Substitutions in a minibinder against a GntR family regulator

The target was a GntR family transcriptional regulator from Nosocomiicoccus, possibly a single domain of the full protein. Its sequence: MFDLRFSKDTPIYEQLIDHIKEMIIKQVLLPDEKMPSVRALAGQLTISPNTIQKAYGELEQQGYIYSIPGKGSYVQEMADDTQNNQYIKELYGSFNRVVLELLHMNETKEDIKRAVDRCEV

The site combined helical surfaces with neighboring loops and strands, mixing hydrophobic and charged side chains. The starting binder had 88 residues: PPSSSPPPALEAFFKLRRRLREFRKKKNKDGDDEDADDMDDDDAMALLNELGKEAGVDADEYLKALKNGDASEASAISQKLMDYIDSL

A model of the two together, with the target as the first chain:
Amino acid sequence: MFDLRFSKDTPIYEQLIDHIKEMIIKQVLLPDEKMPSVRALAGQLTISPNTIQKAYGELEQQGYIYSIPGKGSYVQEMADDTQNNQYIKELYGSFNRVVLELLHMNETKEDIKRAVDRCEV
Amino acid sequence: PPSSSPPPALEAFFKLRRRLREFRKKKNKDGDDEDADDMDDDDAMALLNELGKEAGVDADEYLKALKNGDASEASAISQKLMDYIDSL
Repeated sequence: MFDLRFSKDTPIYEQLIDHIKEMIIKQVLLPDEKMPSVRALAGQLTISPNTIQKAYGELEQQGYIYSIPGKGSYVQEMADDTQNNQYIKELYGSFNRVVLELLHMNETKEDIKRAVDRCEV
Repeated sequence: PPSSSPPPALEAFFKLRRRLREFRKKKNKDGDDEDADDMDDDDAMALLNELGKEAGVDADEYLKALKNGDASEASAISQKLMDYIDSL
């Protein structure tokens, strides 16, 4: 748990996009909830307005938020599970890669299954 | 796909904004106006200052902690505010 700042290895706008997606999926941000204005978020997090605009633009293009002229940006209700299903599919892809690496390191499937059993929500 | 959860201070920032919106909606029990729930940033700041005074929390210190990237201080202050709001 470091400061609010972002990793140096990835563009800040990509990290912001990923964090906002996670908060929407985890319902930290609820459908039709108003997003902070670009100016407010930039000032409050000390991030350039252009970076916030780029992140919000990408989120809107992907369907995670929507804009109402003169009012701002809002969290998009997931109209179906298509975006959730795609996100879950991507998660399983990453999971499979990690599992394959563990198997190549001579970990057994049984040990990997036990690791899954130990995960708690 | 993300490898970790969002930073705790960032989550707390957004959760606090939702609690402020919910609190304003609760005070406006006439509830017919969806725009009453659509709190802009100036309204959010005014409400934060008001509730901060009531909770004994300095809203300016919270905003300074956010600007300075002091995630521990920002998280602590936002949690105190959310606890106060939840107690009402």

All structures and outcomes here came from computation, and none was measured experimentally. Each variant was built on, and compared with, the best design up to that point, called the working design.

The first variant was P2A+A9L. Binder P2 had grazed target E22, and binder A9 had grazed target L4. Swapped into the working design, the pair left predicted binding about the same and was not kept. The longer L9 reached target R5 and binder L66 met target L45, but binder E11 lost its salt bridge to target K26, so gains and losses may have canceled.

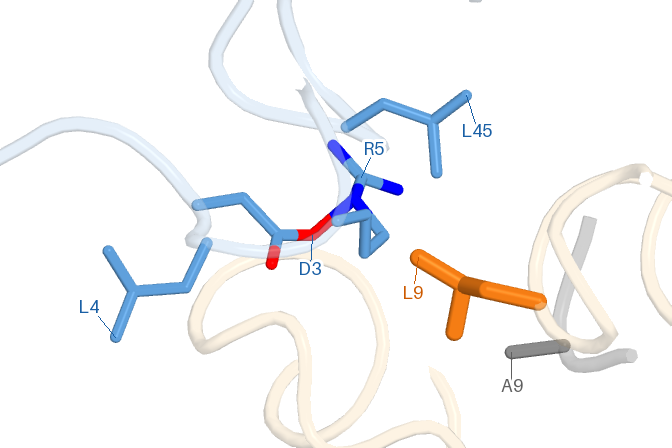
A9L beside target L4 and R5, with the old side chain in gray, the new one in orange and target residues in blue. Throughout, dashed lines are the polar contacts of just the one model drawn; the text follows the consensus of the predictions, so the two can differ.

In P7G+K67R, binder P7 had rested on target H19, while binder K67 had touched target Q44 and hydrogen-bonded through its backbone to target T46. Once both were in the sequence, expected affinity was essentially unchanged, and the working design stayed. G7 only skimmed H19 and R67 lay against target L45, suggesting that neither original contact was essential.

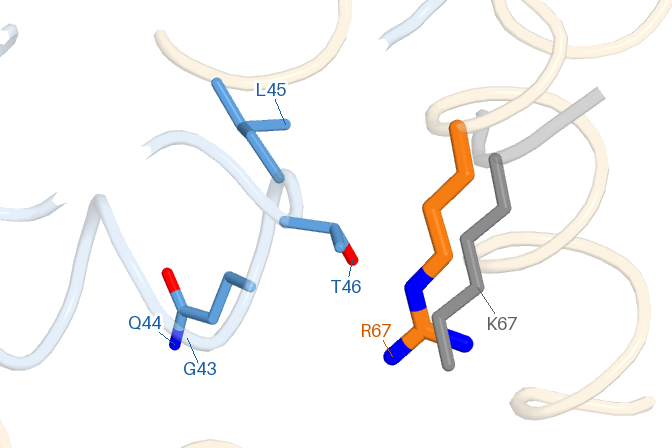
K67R near target Q44, L45 and T46, with the old binder laid onto the new pose.

P2L+S5D+L66E changed three lightly engaged residues: binder P2 near target E22, S5 near target H19 and E22, and L66 near target L4, Q44 and L45. In the computational screen, the set was predicted to weaken binding. No reliable pose emerged. New carboxylates beside a glutamate and among leucines were plausible liabilities, though neither was tested alone.

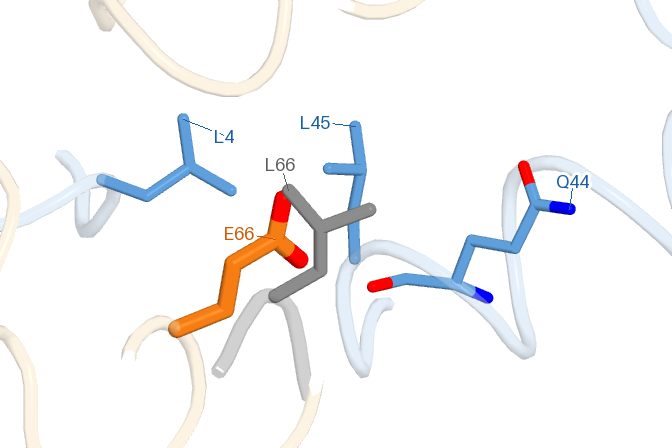
L66E near target L4, Q44 and L45, with the variant laid onto the earlier pose.

Next came P6H+F13V+K15W+D38W. Binder P6 had contacted target H19, E22 and M23, F13 had covered target L41 and Q44, K15 had touched target V28, and D38 had hydrogen-bonded to target Y74. When these were introduced, modeled binding weakened sharply. The binder could not be placed with confidence. Shrinking a hydrophobic contact while adding two bulky tryptophans may have spoiled the fit.

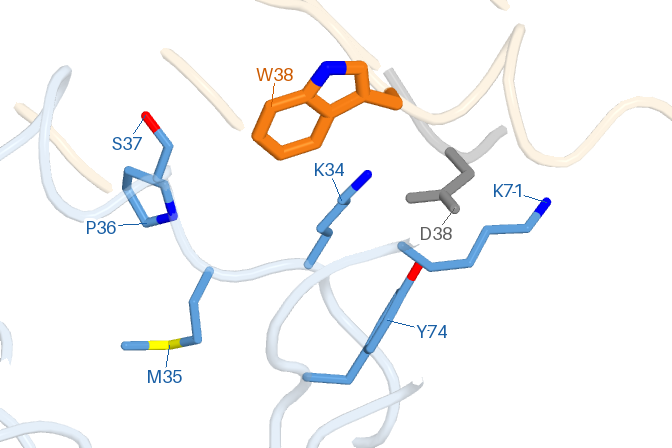
D38W with target K34, S37, K71 and Y74.

R18Y+D41K replaced two hydrogen-bonding residues. Binder R18 had bonded to the backbone of target Q27 and V28 and lain against L30 and E33, and binder D41 had bonded to the backbone and side chain of target S37. With these swapped in, the design ended up a weaker predicted binder, and its pose was uncertain. Tyrosine lacks arginine's several donors and lysine cannot accept hydrogen bonds as aspartate does, so either could have been responsible.

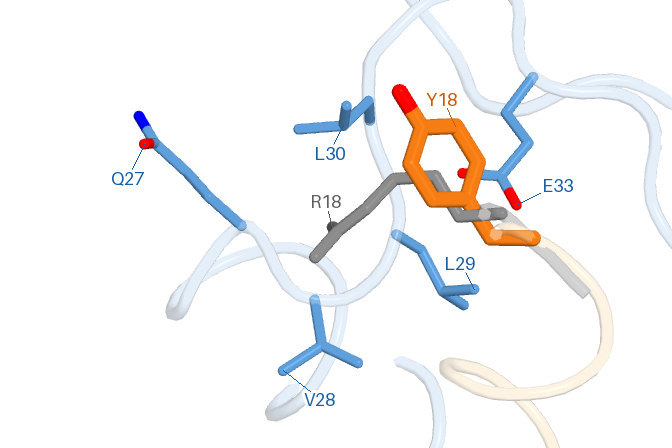
R18Y with target Q27, V28, L30 and E33.

In P7G+F14H+A71S, binder P7 had touched target H19, F14 had sat against target M23, L29 and P36, and A71 had brushed the target's N-terminal segment. Modeling suggested that the binder lost much of its affinity. No dependable pose was found. Since P7G had been tolerated earlier, suspicion fell mainly on the polar histidine in a hydrophobic patch, although A71S could not be excluded.

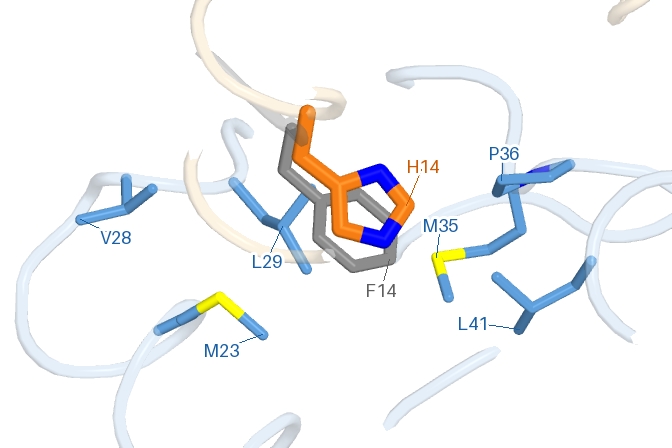
F14H among target M23, L29 and P36, with the variant laid onto the earlier pose.

P1M+P6K+D35E+A71R followed. Binder P1 had touched target E90 and P6 had contacted target H19, E22 and M23, while binder D35 and A71 had only approached target K71 and L4, respectively. Placed in the working design, the set severely impaired predicted binding. The complex was too uncertain to read, but long cationic side chains may have suited the partly hydrophobic surface around binder positions 6 and 71 poorly.

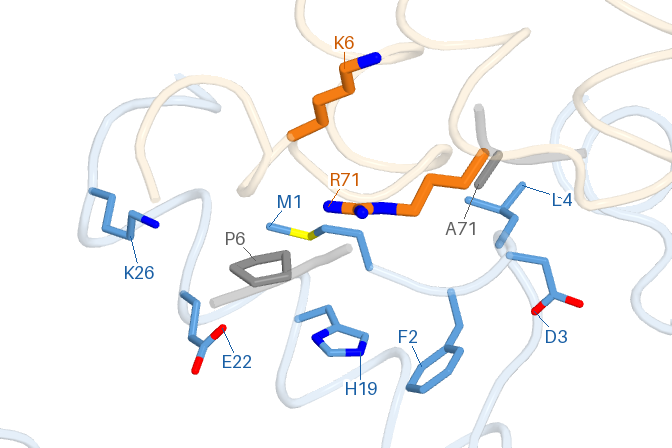
P6K and A71R near target F2, L4, H19 and E22, with the variant laid onto the earlier pose.

In A9L+E11V+S87T, binder A9 had grazed target L4, E11 had touched target M23 and paired with target K26, and S87 had made no lasting contact. Once these were in the sequence, expected affinity was higher, and this became the working design. The pose shifted: L9 met target R5, V11 met target V28, and binder R18 gained a salt bridge to target E33, while binder D38 lost its bond to target Y74. A9L had brought no gain alongside P2A, so the valine-to-valine contact was an attractive but unproven explanation.

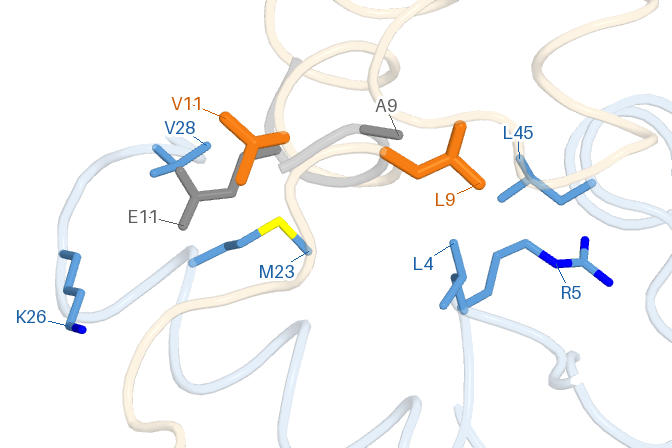
E11V and A9L with target L4, R5, M23, K26 and V28.

The next variant was P7S+F14Y+R18K+D38E. Binder P7 had touched target H19, F14 had contacted target M23, L29, M35 and P36, R18 had bonded to target V28 and E33, and D38 had skimmed target K71. The screen predicted much weaker binding and gave no trustworthy pose. These substitutions looked conservative, yet tyrosine could have buried a hydroxyl, and lysine may have been unable to bridge both of arginine's partners.

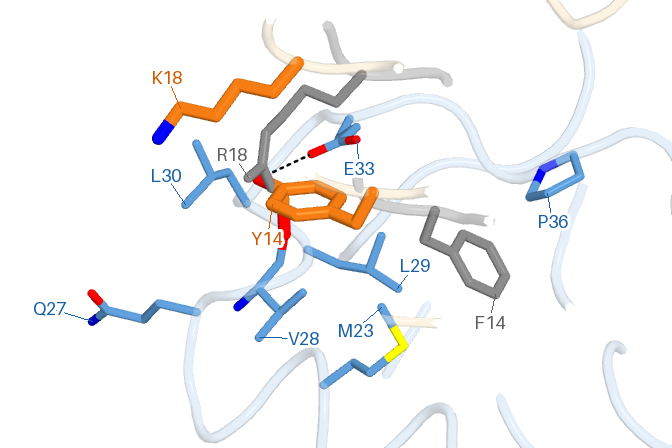
F14Y and R18K with target M23, V28, L29, E33 and P36.

In S4D+F14M+R21K+D38E, binder S4 had brushed target E22 and K26, R21 had hydrogen-bonded to the backbone of target K34, and binder F14 and D38 had made the contacts just described. When these were introduced, modeled binding fell steeply, leaving no clear pose. Methionine is hydrophobic, so if position 14 was responsible, the patch probably also favored a flat, rigid ring.

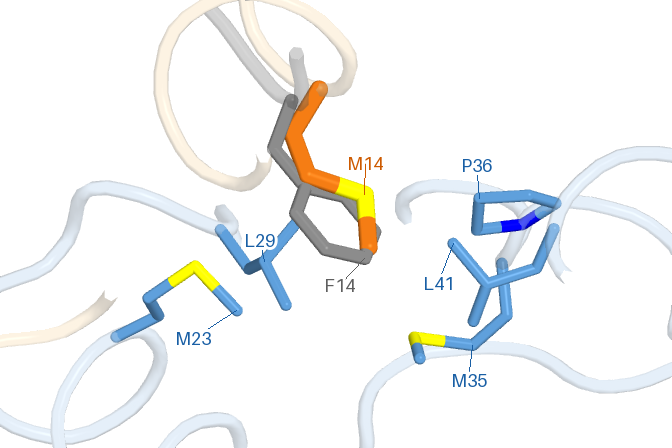
F14M among target M23, L29, M35 and P36.

P6L+R21Y replaced binder P6, which had lain against target E22 and M23, and binder R21, which had bonded to target K34. With the pair swapped in, the design ended up a stronger predicted binder and became the working design. L6 settled against target F6, Q15 and H19, whereas Y21 made no stable contact. Leucine's reach into this partly aromatic surface was the likelier source of the gain, though the two were not separated.

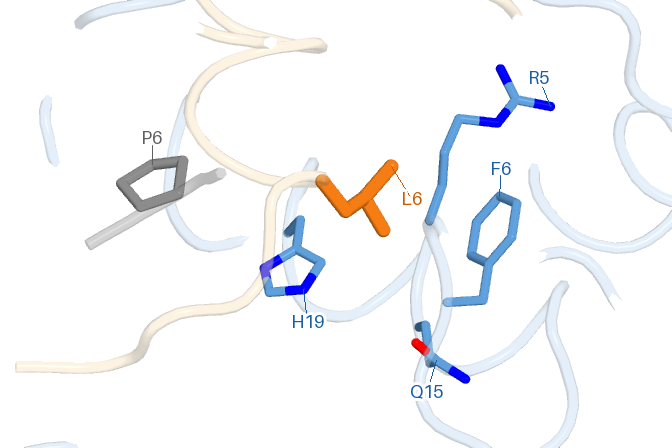
P6L with target R5, F6, Q15 and H19, with the old binder laid onto the new pose.

In P7G+F13L+D30E+D37E, binder P7 had touched target H19 and F13 had covered target P36, L41 and Q44, while neither aspartate had held a contact. Modeling suggested that the binder gained affinity, and all four were carried forward. L13 contacted target L41, Q44 and L45, E37 formed a salt bridge with target K71, and binder S5 gained a backbone hydrogen bond to target L4. G7 scarcely met the target and E30 stayed unengaged. Leucine's fit among leucines and glutamate's extra reach may both have helped.

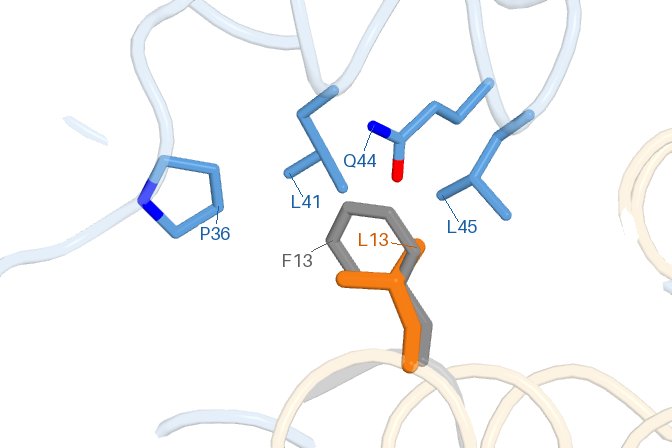
F13L with target P36, L41, Q44 and L45.

L10F+R17Q changed binder L10, which had touched target M23, and binder R17, which had contacted target P36 and hydrogen-bonded to the backbone of K34. Swapped into the working design, the pair impaired predicted binding. F10 reached target F6, L16, H19, M23 and L45, and Q17 bonded to target Q44 instead of K34. However, the pose moved and binder S4 and S5 lost their bonds to the target backbone. The larger ring may have gained its contacts by displacing the helix.

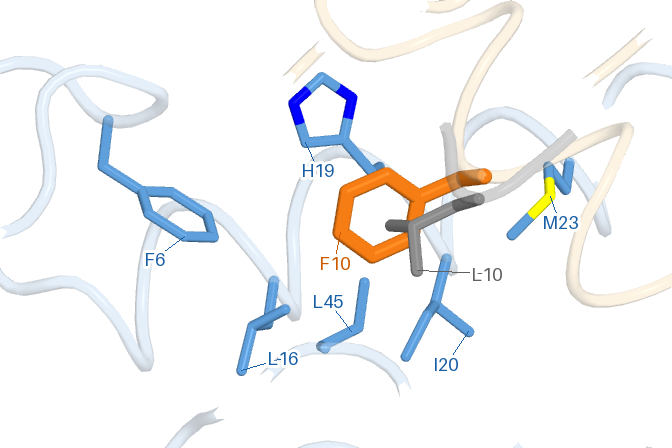
L10F among target F6, L16, H19, M23 and L45.

In S4E+S5I+D60E+K64A, binder S4 had bonded to the backbone of target R5 and touched F6, and binder S5 had paired backbones with target L4. Binder D60 and K64 had made no regular contact. Once these were in the sequence, expected affinity was lower. None of the new residues engaged the target, binder L6 lost its hold on target R5 and F6, and binder R18 lost its salt bridge. Small serines probably allowed a closer approach to the target's N-terminal loop.

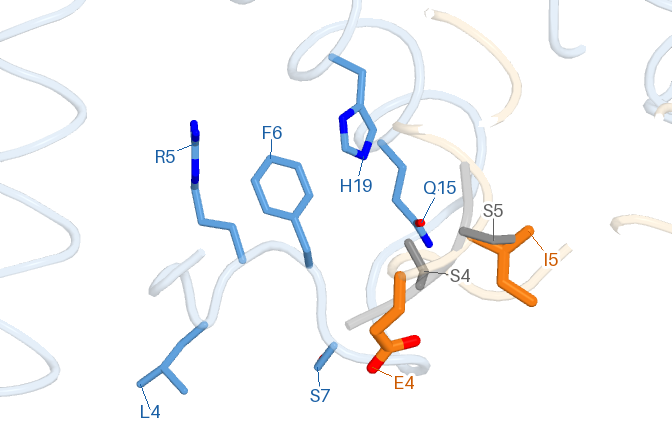
S4E and S5I beside target L4, R5 and F6.

G31A+D38P+L63A involved peripheral residues: binder G31 had been unengaged, D38 had grazed target Y74, and L63 had grazed target Q44. The screen predicted roughly unchanged binding, and the set was not adopted. None of the replacements held a contact. Binder S4 and S5 again lost their bonds, but new contacts, including binder L10 with target L16, may have compensated.

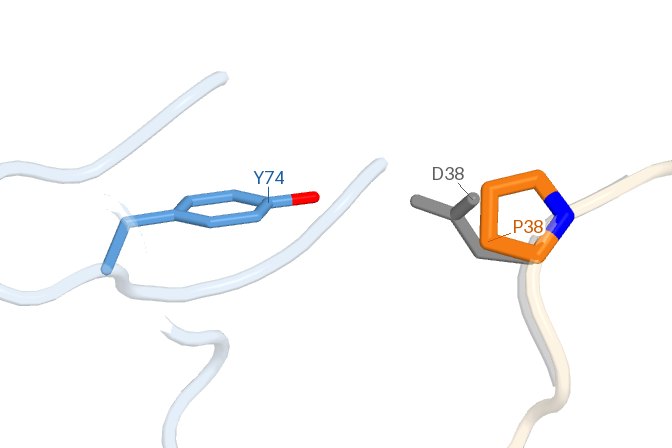
D38P near target Y74.

In K26R+L63A+K67R, binder K26 had had no steady partner, L63 had brushed target Q44, and K67 had rested on target T46. When these were introduced, modeled binding stayed about the same, and the working design was retained. R67 only skimmed target G43, Q44 and T46, and contacts elsewhere were traded much as in the previous variant. This edge of the interface appeared tolerant of modest changes.

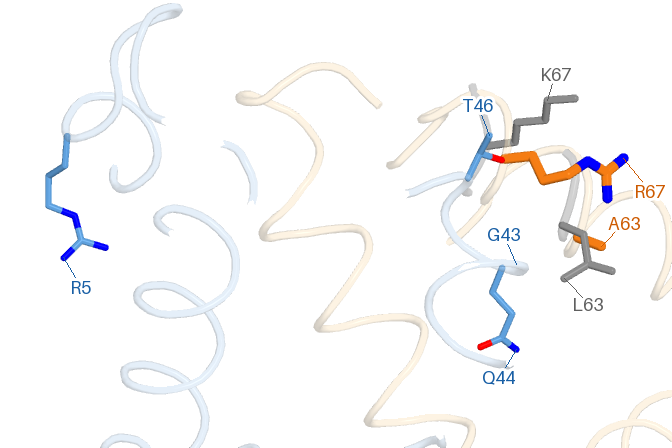
K67R and L63A near target G43, Q44 and T46.

L13V+F14V+E37G+L66I came next. Binder L13 had contacted target L41, Q44 and L45, F14 had filled the patch around target M23 and P36, E37 had paired with target K71, and L66 had grazed target R5 and Q44. With these swapped in, the design ended up a weaker predicted binder. In a shifted pose, V13 hardly reached the target, V14 kept only M23 and L29, and the salt bridge disappeared. I66 met target Q44 and L45, apparently too little to offset the shortened side chains.

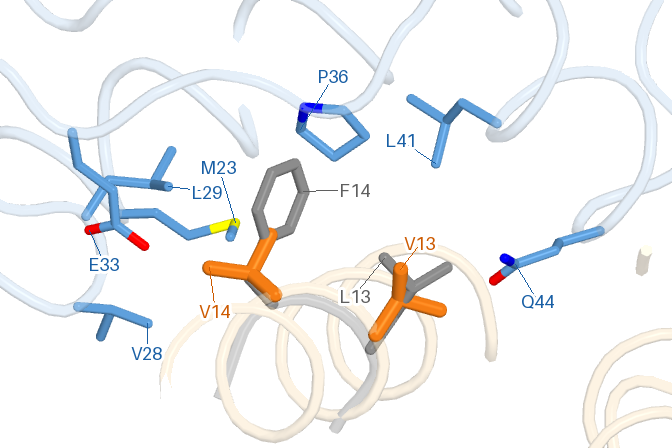
F14V and L13V with target M23, L29, P36, L41 and Q44.

In R19A+M45A, binder R19 had made no lasting contact, and binder M45 had lain against target Q44. Modeling suggested that the binder lost affinity. Neither alanine engaged the target. Losing methionine's contact was the simplest explanation, although an indirect role for R19 remained possible.

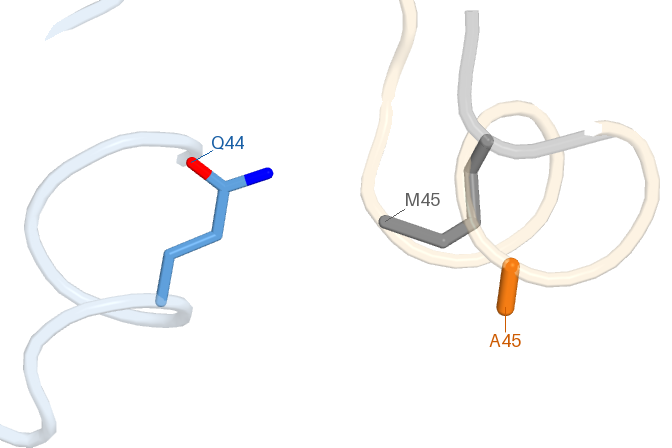
M45A beside target Q44.

In L6I+L9N+R17E+K67V, binder L6 had bonded to the backbone of target R5 and contacted F6, Q15, L16 and H19. Binder L9 had touched target R5, R17 had held target K34 and P36, and K67 had touched target T46. Placed in the working design, the set greatly impaired predicted binding. No credible pose remained. Glutamate could not donate arginine's hydrogen bond, and the changes at binder positions 6 and 9 may have loosened packing, but the causes could not be separated.

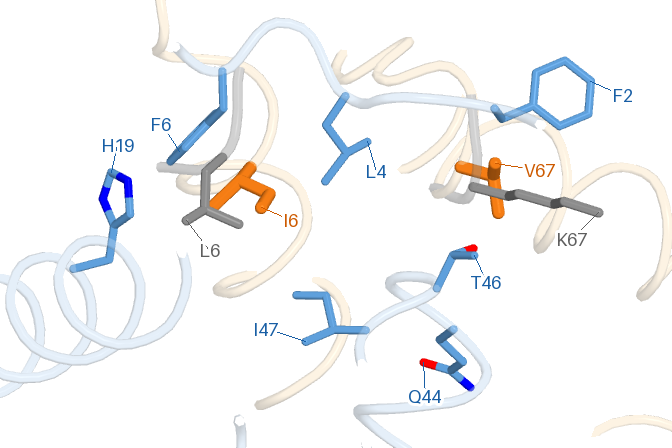
L6I and K67V with target L4, F6, H19 and T46.

The best design overall carried P6L+P7G+A9L+E11V+F13L+R21Y+D30E+D37E+S87T. It was predicted to bind far better than the starting design, with a confidently modeled interface. Its sequence: PPSSSLGPLLVALFKLRRRLYEFRKKKNKEGDDEDAEDMDDDDAMALLNELGKEAGVDADEYLKALKNGDASEASAISQKLMDYIDTL

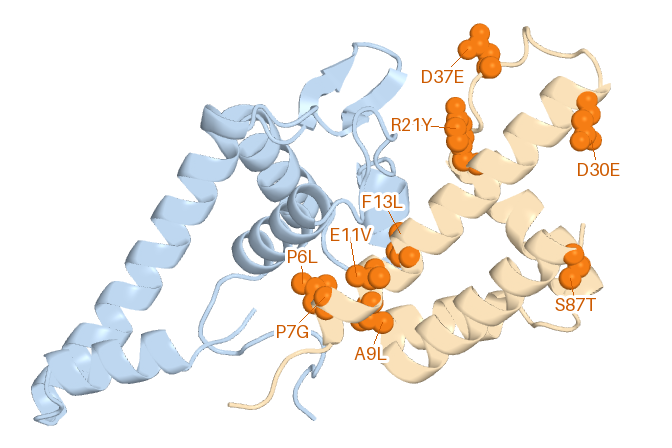
The final complex, with the target in pale blue, the binder in pale orange and side chains that differ from the start as orange spheres.

The predictions favored a hydrophobic face on the binder's first helix: leucine at 6 against target F6 and H19, leucine at 10 and valine at 11 against target M23 and V28, and leucine at 13 against target L41 and L45. Binder F14, against target M23, L29, M35 and P36, appeared especially important, since every variant that replaced it fared worse, although always with other substitutions present.

Around that face, the models favored binder R17 and R18 as donors to the target backbone, with R18 also pairing with target E33. They also favored binder D41 at target S37, E37 at target K71, M45 at target Q44, and small serines at binder positions 4 and 5. Binder positions 7, 63 and 67 tolerated some change. The predictions argued against valine at 13, polar or smaller residues at 14, extra bulk at 10, and replacing the two arginines or reversing the charge at 41.